# Tuning a nanobody against a bacterial DUF4286 family protein

The most distinctive residue at this site is a helix arginine, which meets aromatic, amide and acidic side chains from the starting nanobody. It belongs to the target, a bacterial DUF4286 family protein, and lies in a helical patch beside a strand.

Target: MVSYEVRVEVREDLMPDFERYMTGKHLPEILATGCFQAIRFERREDGAYRSRYEAASRADLDRYLSDHTPRFRADFMAHFPEGCTVSREVWDELARFS

Starting nanobody: QVQLQESGGGLVQAGGSLRLSCAASGSVYRDTFAGWYRQAPGKQRELVAHSLDSKNPKYADSVKGRFTISRDNAKNTVYLQMNSLKPEDTAVYYCNADISFGGGRIEEYWGQGTQVTVSS

Computed backbone of the complex, before any changes:
């Protein structure tokens, strides 16, 4: 299991539109690619946002990055041409407890 | 404080060639995602070419065989070689890249764009 984290810092005036876009279009469409088993969308108290994508393998993540992420970046840019800063991290899941 | 700067755009006749450059300032450019997009007036921005790690570059069908993406990591620069240009290639071309700062953190940047105009 590989966790792909995308963090977005959003200008305050854009936050309602950003949350609506992410939950109503962007993340559902990313999930529909079949590259991820789950997506969690989270907001930090200070207004930063995080999307956590769970891929079954590194190969699934690489397929998403190669085949799908470029068009999703273009769509994001069309909706938010300014006011958002994006960073990313990749994590290998070593264990899970529940 | 990383900025991406495109250069090499301009006016060219159909059948001609241009080479676009996208240089990253400040931080070290790593072997990560880099892509070229274009946007014509009244149209959505579309992917032209990309690569994840300098391997297996991918291209839009409309540019396959004519355009080549490449990198020079020593210069922190990504290139787009555009050959056999057509009027339909007229657009503002944008660089998009992920910049690694070490420690696993990757930041995404977009350039300001460079105009390419192909006259018939």
């Amino acid at each position: 299991m590989v966790s792909y984290e995308v963090r977005v810092e959003v200008r305050e005036d854009l936050m309602p539109d950003f949350e609506r876009y992410m939950t109503g279009k962007h993340l559902p469409e990313i999930l529909a690619t079949g590259c991820f088993q789950a997506i969690r969308f989270e907001r930090r108290e200070d207004g930063a946002y995080r999307s956590r994508y769970e891929a079954a393998s590194r190969a699934d993540l690489d397929r998403y990055l190669s085949d799908h992420t470029p068009r999703f970046r273009a769509d994001f840019m069309a909706h938010f041409p300014e006011g958002c800063t994006v960073s990313r991290e990749v994590w290998d899941e070593l264990a899970r407890f529940s | 404080q990383v900025q991406l700067q495109e250069s090499g755009g301009g006016l060219v006749q159909a059948g001609g060639s241009l080479r676009l450059s996208c240089a990253a300032s400040g931080s070290v450019y790593r072997d990560t995602f880099a892509g070229w997009y274009r946007q014509a007036p009244g149209k959505q921005r579309e992917l032209v070419a990309h690569s994840l790690d300098s391997k297996n570059p991918k291209y839009a069908d409309s540019v396959k065989g004519r355009f080549t993406i490449s990198r020079d990591n020593a210069k922190n620069t990504v290139y787009l070689q555009m050959n056999s240009l057509k009027p339909e290639d007229t657009a503002v071309y944008y660089c998009n890249a992920d910049i690694s700062f070490g420690g696993g953190r990757i930041e995404e940047y977009w350039g300001q764009g460079t105009q390419v105009t192909v006259s018939s």

All structures and binding outcomes here are computed predictions, with no assay behind them. Numbering runs sequentially along each chain, without an antibody scheme, and mutations are always in the binder.

That arginine is target R73. Binder N96 hydrogen-bonds to it, F33 and W110 lie against it, and D98 and E108 form salt bridges with both it and target R88. Each trial modifies the current lead, initially the starting nanobody.

## Trial 1: K58Y

Per the model, K58Y probably lowers affinity for the target. In CDR2, K58 hydrogen-bonds to target S66 and pairs with the charge of target D67. The variant cannot be placed reliably, but tyrosine's inability to form that salt bridge is a plausible cause.

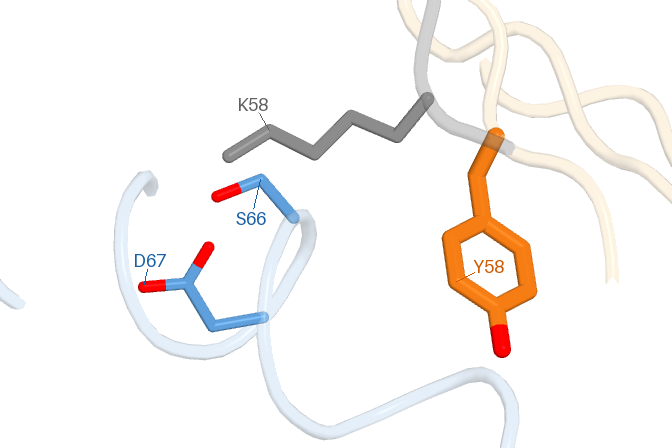
K58Y beside target S66 and D67, with the old side chain gray, the new one orange and target residues blue. Dashes in these pictures mark polar contacts in a single prediction; the text counts only contacts that most of the models share.

## Trial 2: N96R+E108G

What N96R+E108G does to predicted binding is weaken it sharply. In CDR3, N96R puts a positive charge by target R73, while E108G removes the acid bridging target R73 and R88. Glycine may also loosen the backbone pairing with target V86. No dependable pose emerges, and the two effects cannot be separated.

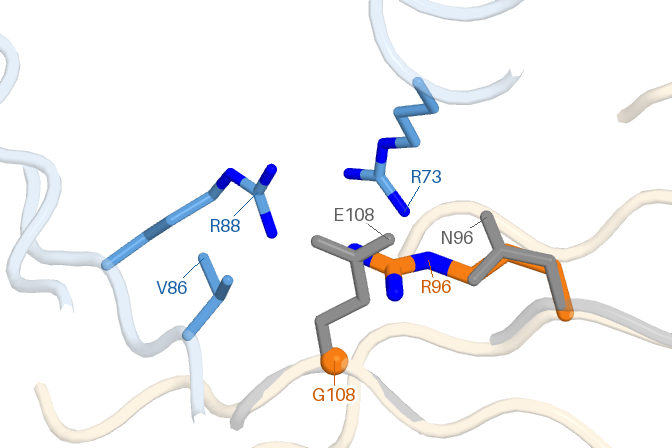
N96R+E108G laid onto the earlier pose, with target R73, V86 and R88.

## Trial 3: D98R

Predicted affinity for the D98R variant goes far down. This CDR3 aspartate pairs with target R73 and R88, so reversing its charge probably turns attraction into repulsion, although the new geometry is uncertain.

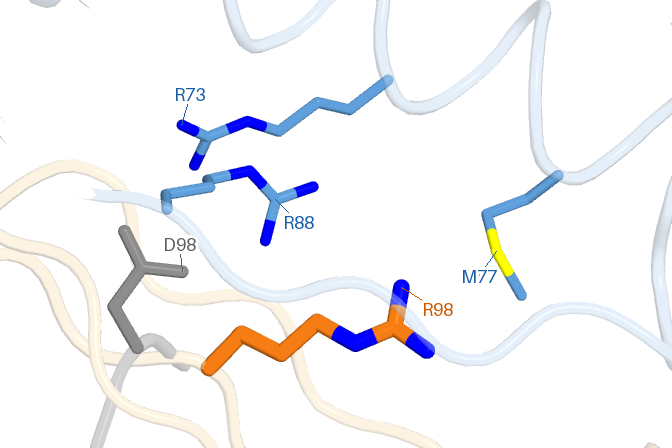
D98R with target R73, M77 and R88.

## Trial 4: N96S

Here is the prediction for N96S: binding is down. Asparagine hydrogen-bonds to target R73, whereas serine only grazes it. Serine is still polar but seems too short to keep the bond.

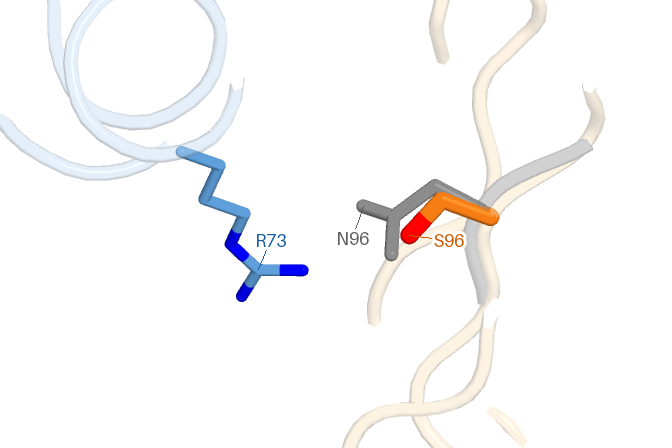
N96S with target R73.

## Trial 5: D98E

Built from the current lead, the D98E variant is expected to be a much weaker binder. Glutamate keeps the charge but adds a methylene, and the model finds no convincing pose. The salt bridges to target R73 and R88 apparently depend on reach as well as charge.

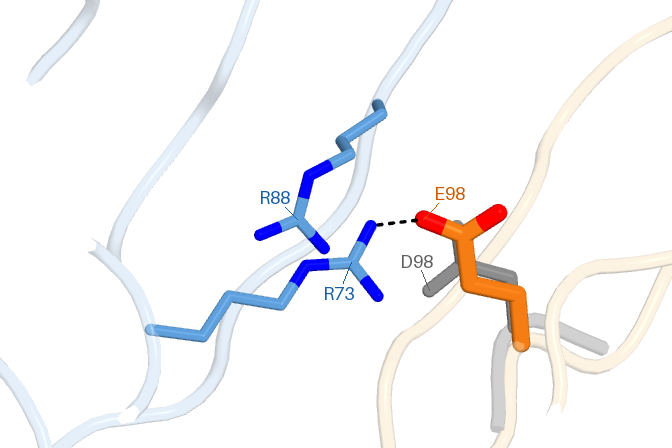
D98E with target R73 and R88.

## Trial 6: N96P

When N96P is modeled, the complex is strongly destabilized. Proline lacks the side-chain amide that bonds to target R73 and may distort the backbone at the base of CDR3. With no trustworthy pose, both explanations remain inferences.

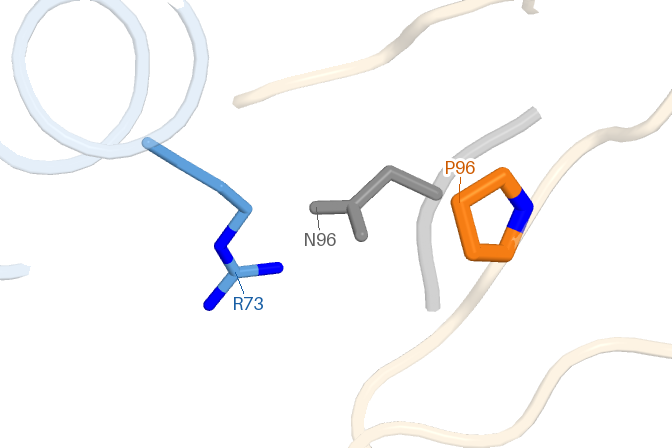
N96P with target R73.

## Trial 7: L52I+N96Q

According to the model, L52I+N96Q probably reduces affinity. In CDR2, L52 rests against target L65, but isoleucine finds no lasting contact. Q96 keeps the hydrogen bond to target R73. Elsewhere, binder K58 loses its salt bridge to target D67, and binder F33 and E108 stop packing against target R73 and R88, respectively. Either change of shape could be unsettling the fit.

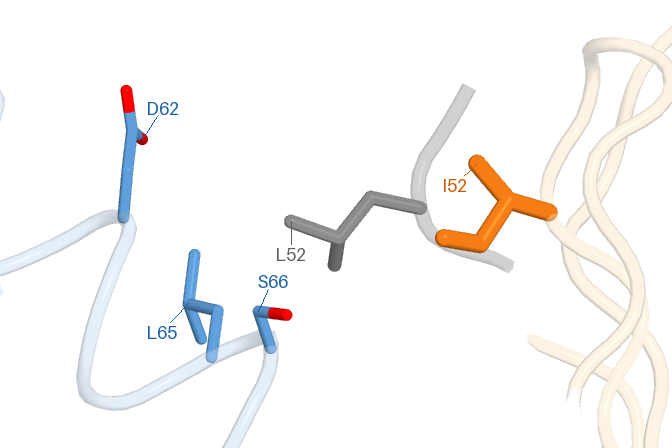
L52I with target D62, L65 and S66.

## Trial 8: N96I

The computed effect of N96I is to weaken binding greatly. Isoleucine is close to asparagine in size, but its nonpolar side chain cannot accept a hydrogen bond from target R73. That is a likely cause, though the variant's placement is unresolved.

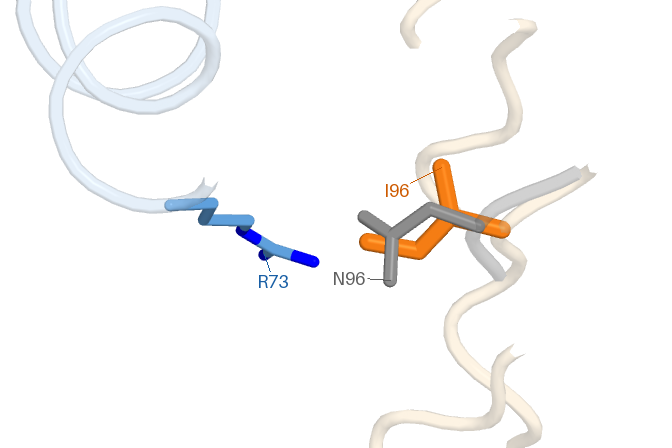
N96I with target R73.

## Trial 9: D98Y

Predicted affinity for the D98Y variant falls. No reliable pose shows where the ring goes, but a bulky, neutral side chain presumably cannot make up for the salt bridges to target R73 and R88.

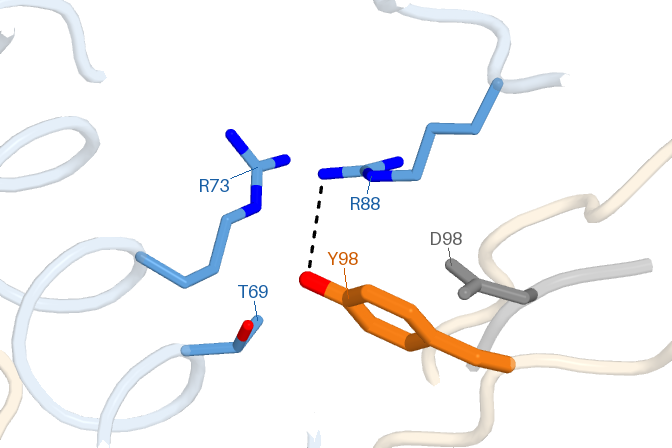
D98Y with target T69, R73 and R88.

## Trial 10: R105T+I106T

The model's call for R105T+I106T is that binding is up substantially. In CDR3, R105 only brushes target S87, R88 and E89, whereas T105 sits against target E89 and hydrogen-bonds to it. T106 keeps the backbone hydrogen bond with target R88 but gives up isoleucine's packing there, and binder E108 also stops packing against that arginine.

Small polar side chains may suit this charged strand better, though neither mutation is tested alone. Both are carried into the current lead.

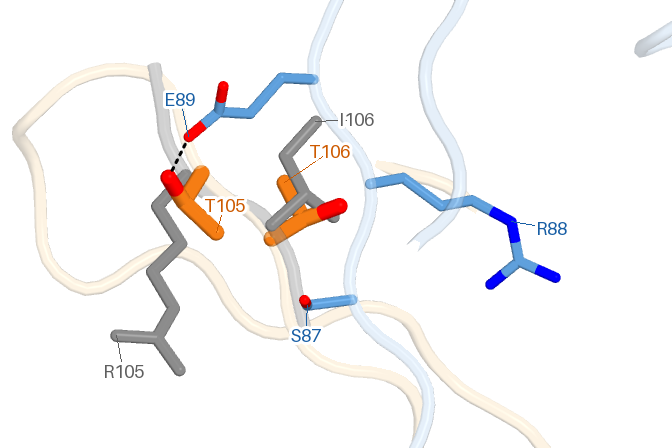
R105T+I106T with target S87, R88 and E89.

## Trial 11: D98Q

Made from the current lead, the D98Q variant is predicted to bind far more weakly. Glutamine is longer than aspartate and has no charge to offer target R73 and R88. Its pose is uncertain, but together with the arginine, glutamate and tyrosine results, it suggests that this position needs a short acid.

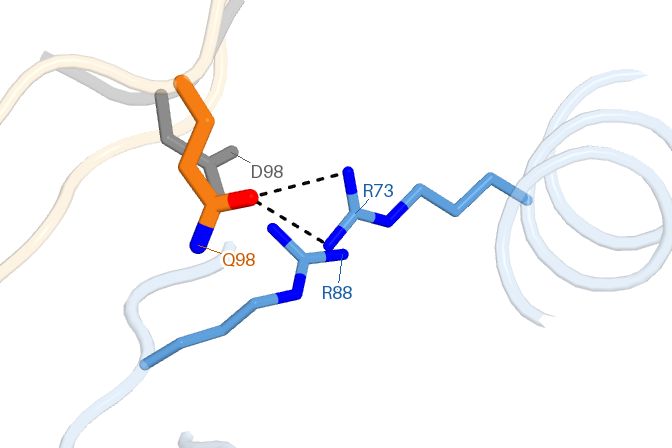
D98Q with target R73 and R88.

## Trial 12: E107Y

With E107Y, the modeled complex is stabilized. This CDR3 glutamate hardly reaches target V86 and S87, while tyrosine lies against S87, and binder F33 gains contact with target T69. The ring probably offers the strand a broader packing surface. E107Y joins the current lead.

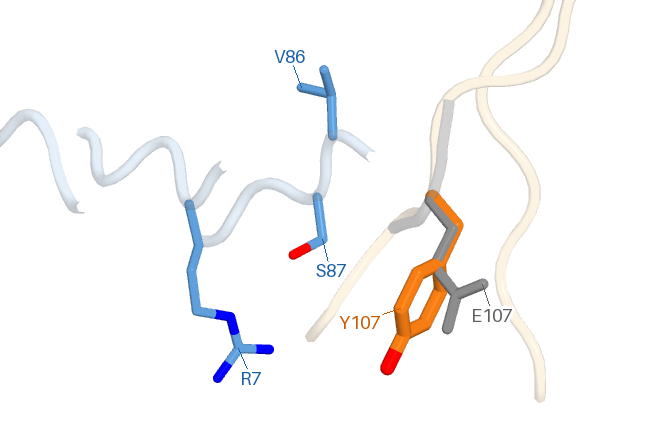
E107Y with target R7, V86 and S87.

## Trial 13: Y29L

Per the model, Y29L probably boosts affinity. Neither side chain at this CDR1 position touches the target consistently, so the contacts do not explain the gain. Y29L is carried forward.

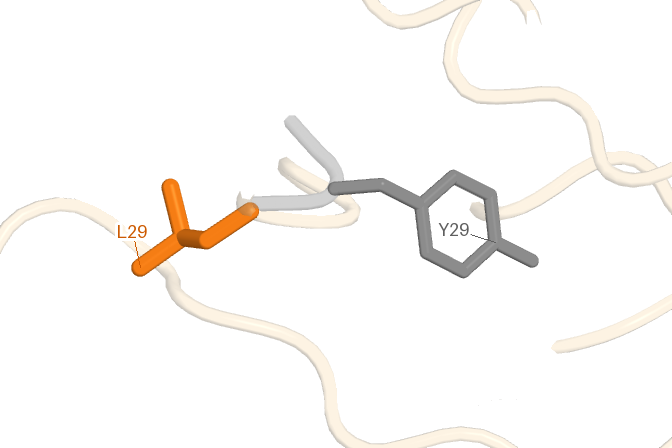
Y29L, with the old binder laid onto the new pose.

## Trial 14: D31I

What D31I is expected to do to binding is weaken it. Neither residue at this CDR1 position holds a steady target contact, but binder L52 loses its packing against target L65. The effect may be indirect, passed along through the loops.

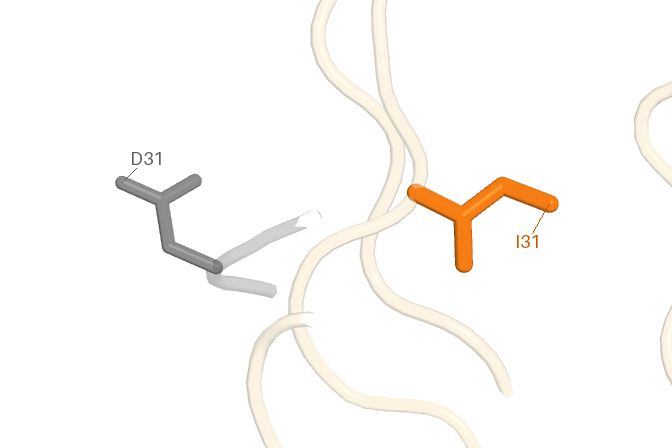
D31I, with the old binder laid onto the new pose.

## Trial 15: G104R

Predicted affinity for the G104R variant stays about the same. This CDR3 glycine skims target R88 and E89, and arginine only skims R88, forming no salt bridge with target E89. The added side chain seems to find little to do, and the current lead keeps G104.

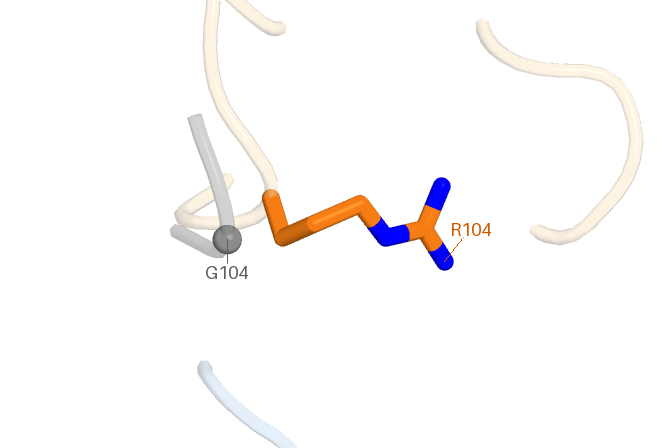
Close-up of G104R in the binder.

## Trial 16: T32G

Here is the prediction for T32G: binding is down steeply. Neither residue at this CDR1 position makes a lasting target contact, yet the pose shifts. Binder E108 regains packing against target R88, but binder R45 comes off target M77, and the hydrogen bonds from binder K58 to target S66 and binder T105 to target E89 disappear. Threonine may support a loop shape that flexible glycine cannot hold, and T32 stays.

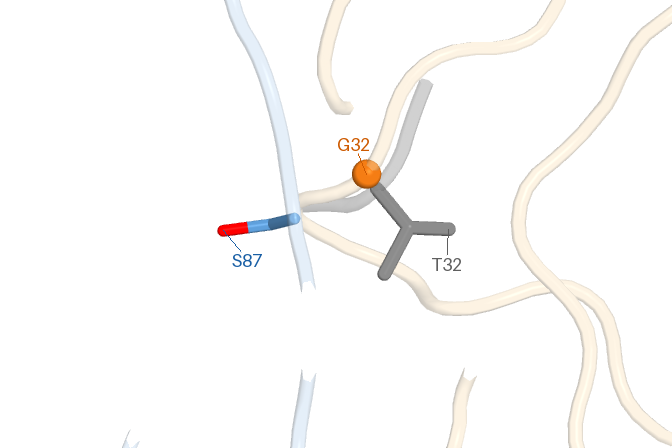
T32G with target S87, the old binder laid onto the new pose.

## What this target wants from a binder

The best design carries Y29L+R105T+I106T+E107Y. It is predicted to bind far better than the starting nanobody, and its interface is modeled with confidence.

Final nanobody: QVQLQESGGGLVQAGGSLRLSCAASGSVLRDTFAGWYRQAPGKQRELVAHSLDSKNPKYADSVKGRFTISRDNAKNTVYLQMNSLKPEDTAVYYCNADISFGGGTTYEYWGQGTQVTVSS

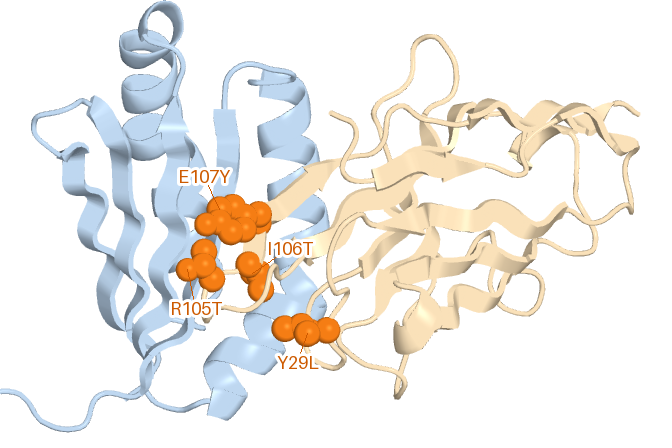
The final complex, with the target pale blue, the binder pale orange and side chains that differ from the start as orange spheres.

The predictions favor a precisely fitted polar center around target R73 and R88: a short acid at binder position 98 and asparagine at 96, alongside the salt bridges from binder E108. Along the target strand, binder positions 106 and 108 supply backbone hydrogen bonds, and the preferred side chains are the threonine pair at 105 and 106 and tyrosine at 107.

Over the helical patch, the model favors keeping binder K58 opposite target S66 and D67, and the best design retains binder L52 against target L65. Binder F33, Y37, R45, L47, H50 and W110 add further packing, although no trial varies them. In CDR1, leucine at 29, aspartate at 31 and threonine at 32 are preferred over the alternatives tried, despite making no steady target contact.

The predictions argue against lengthening, neutralizing or reversing binder D98, giving up the hydrogen bond from N96, or putting glycine at binder position 32. Near these target arginines, even a swap as conservative as D98E carries a large predicted cost.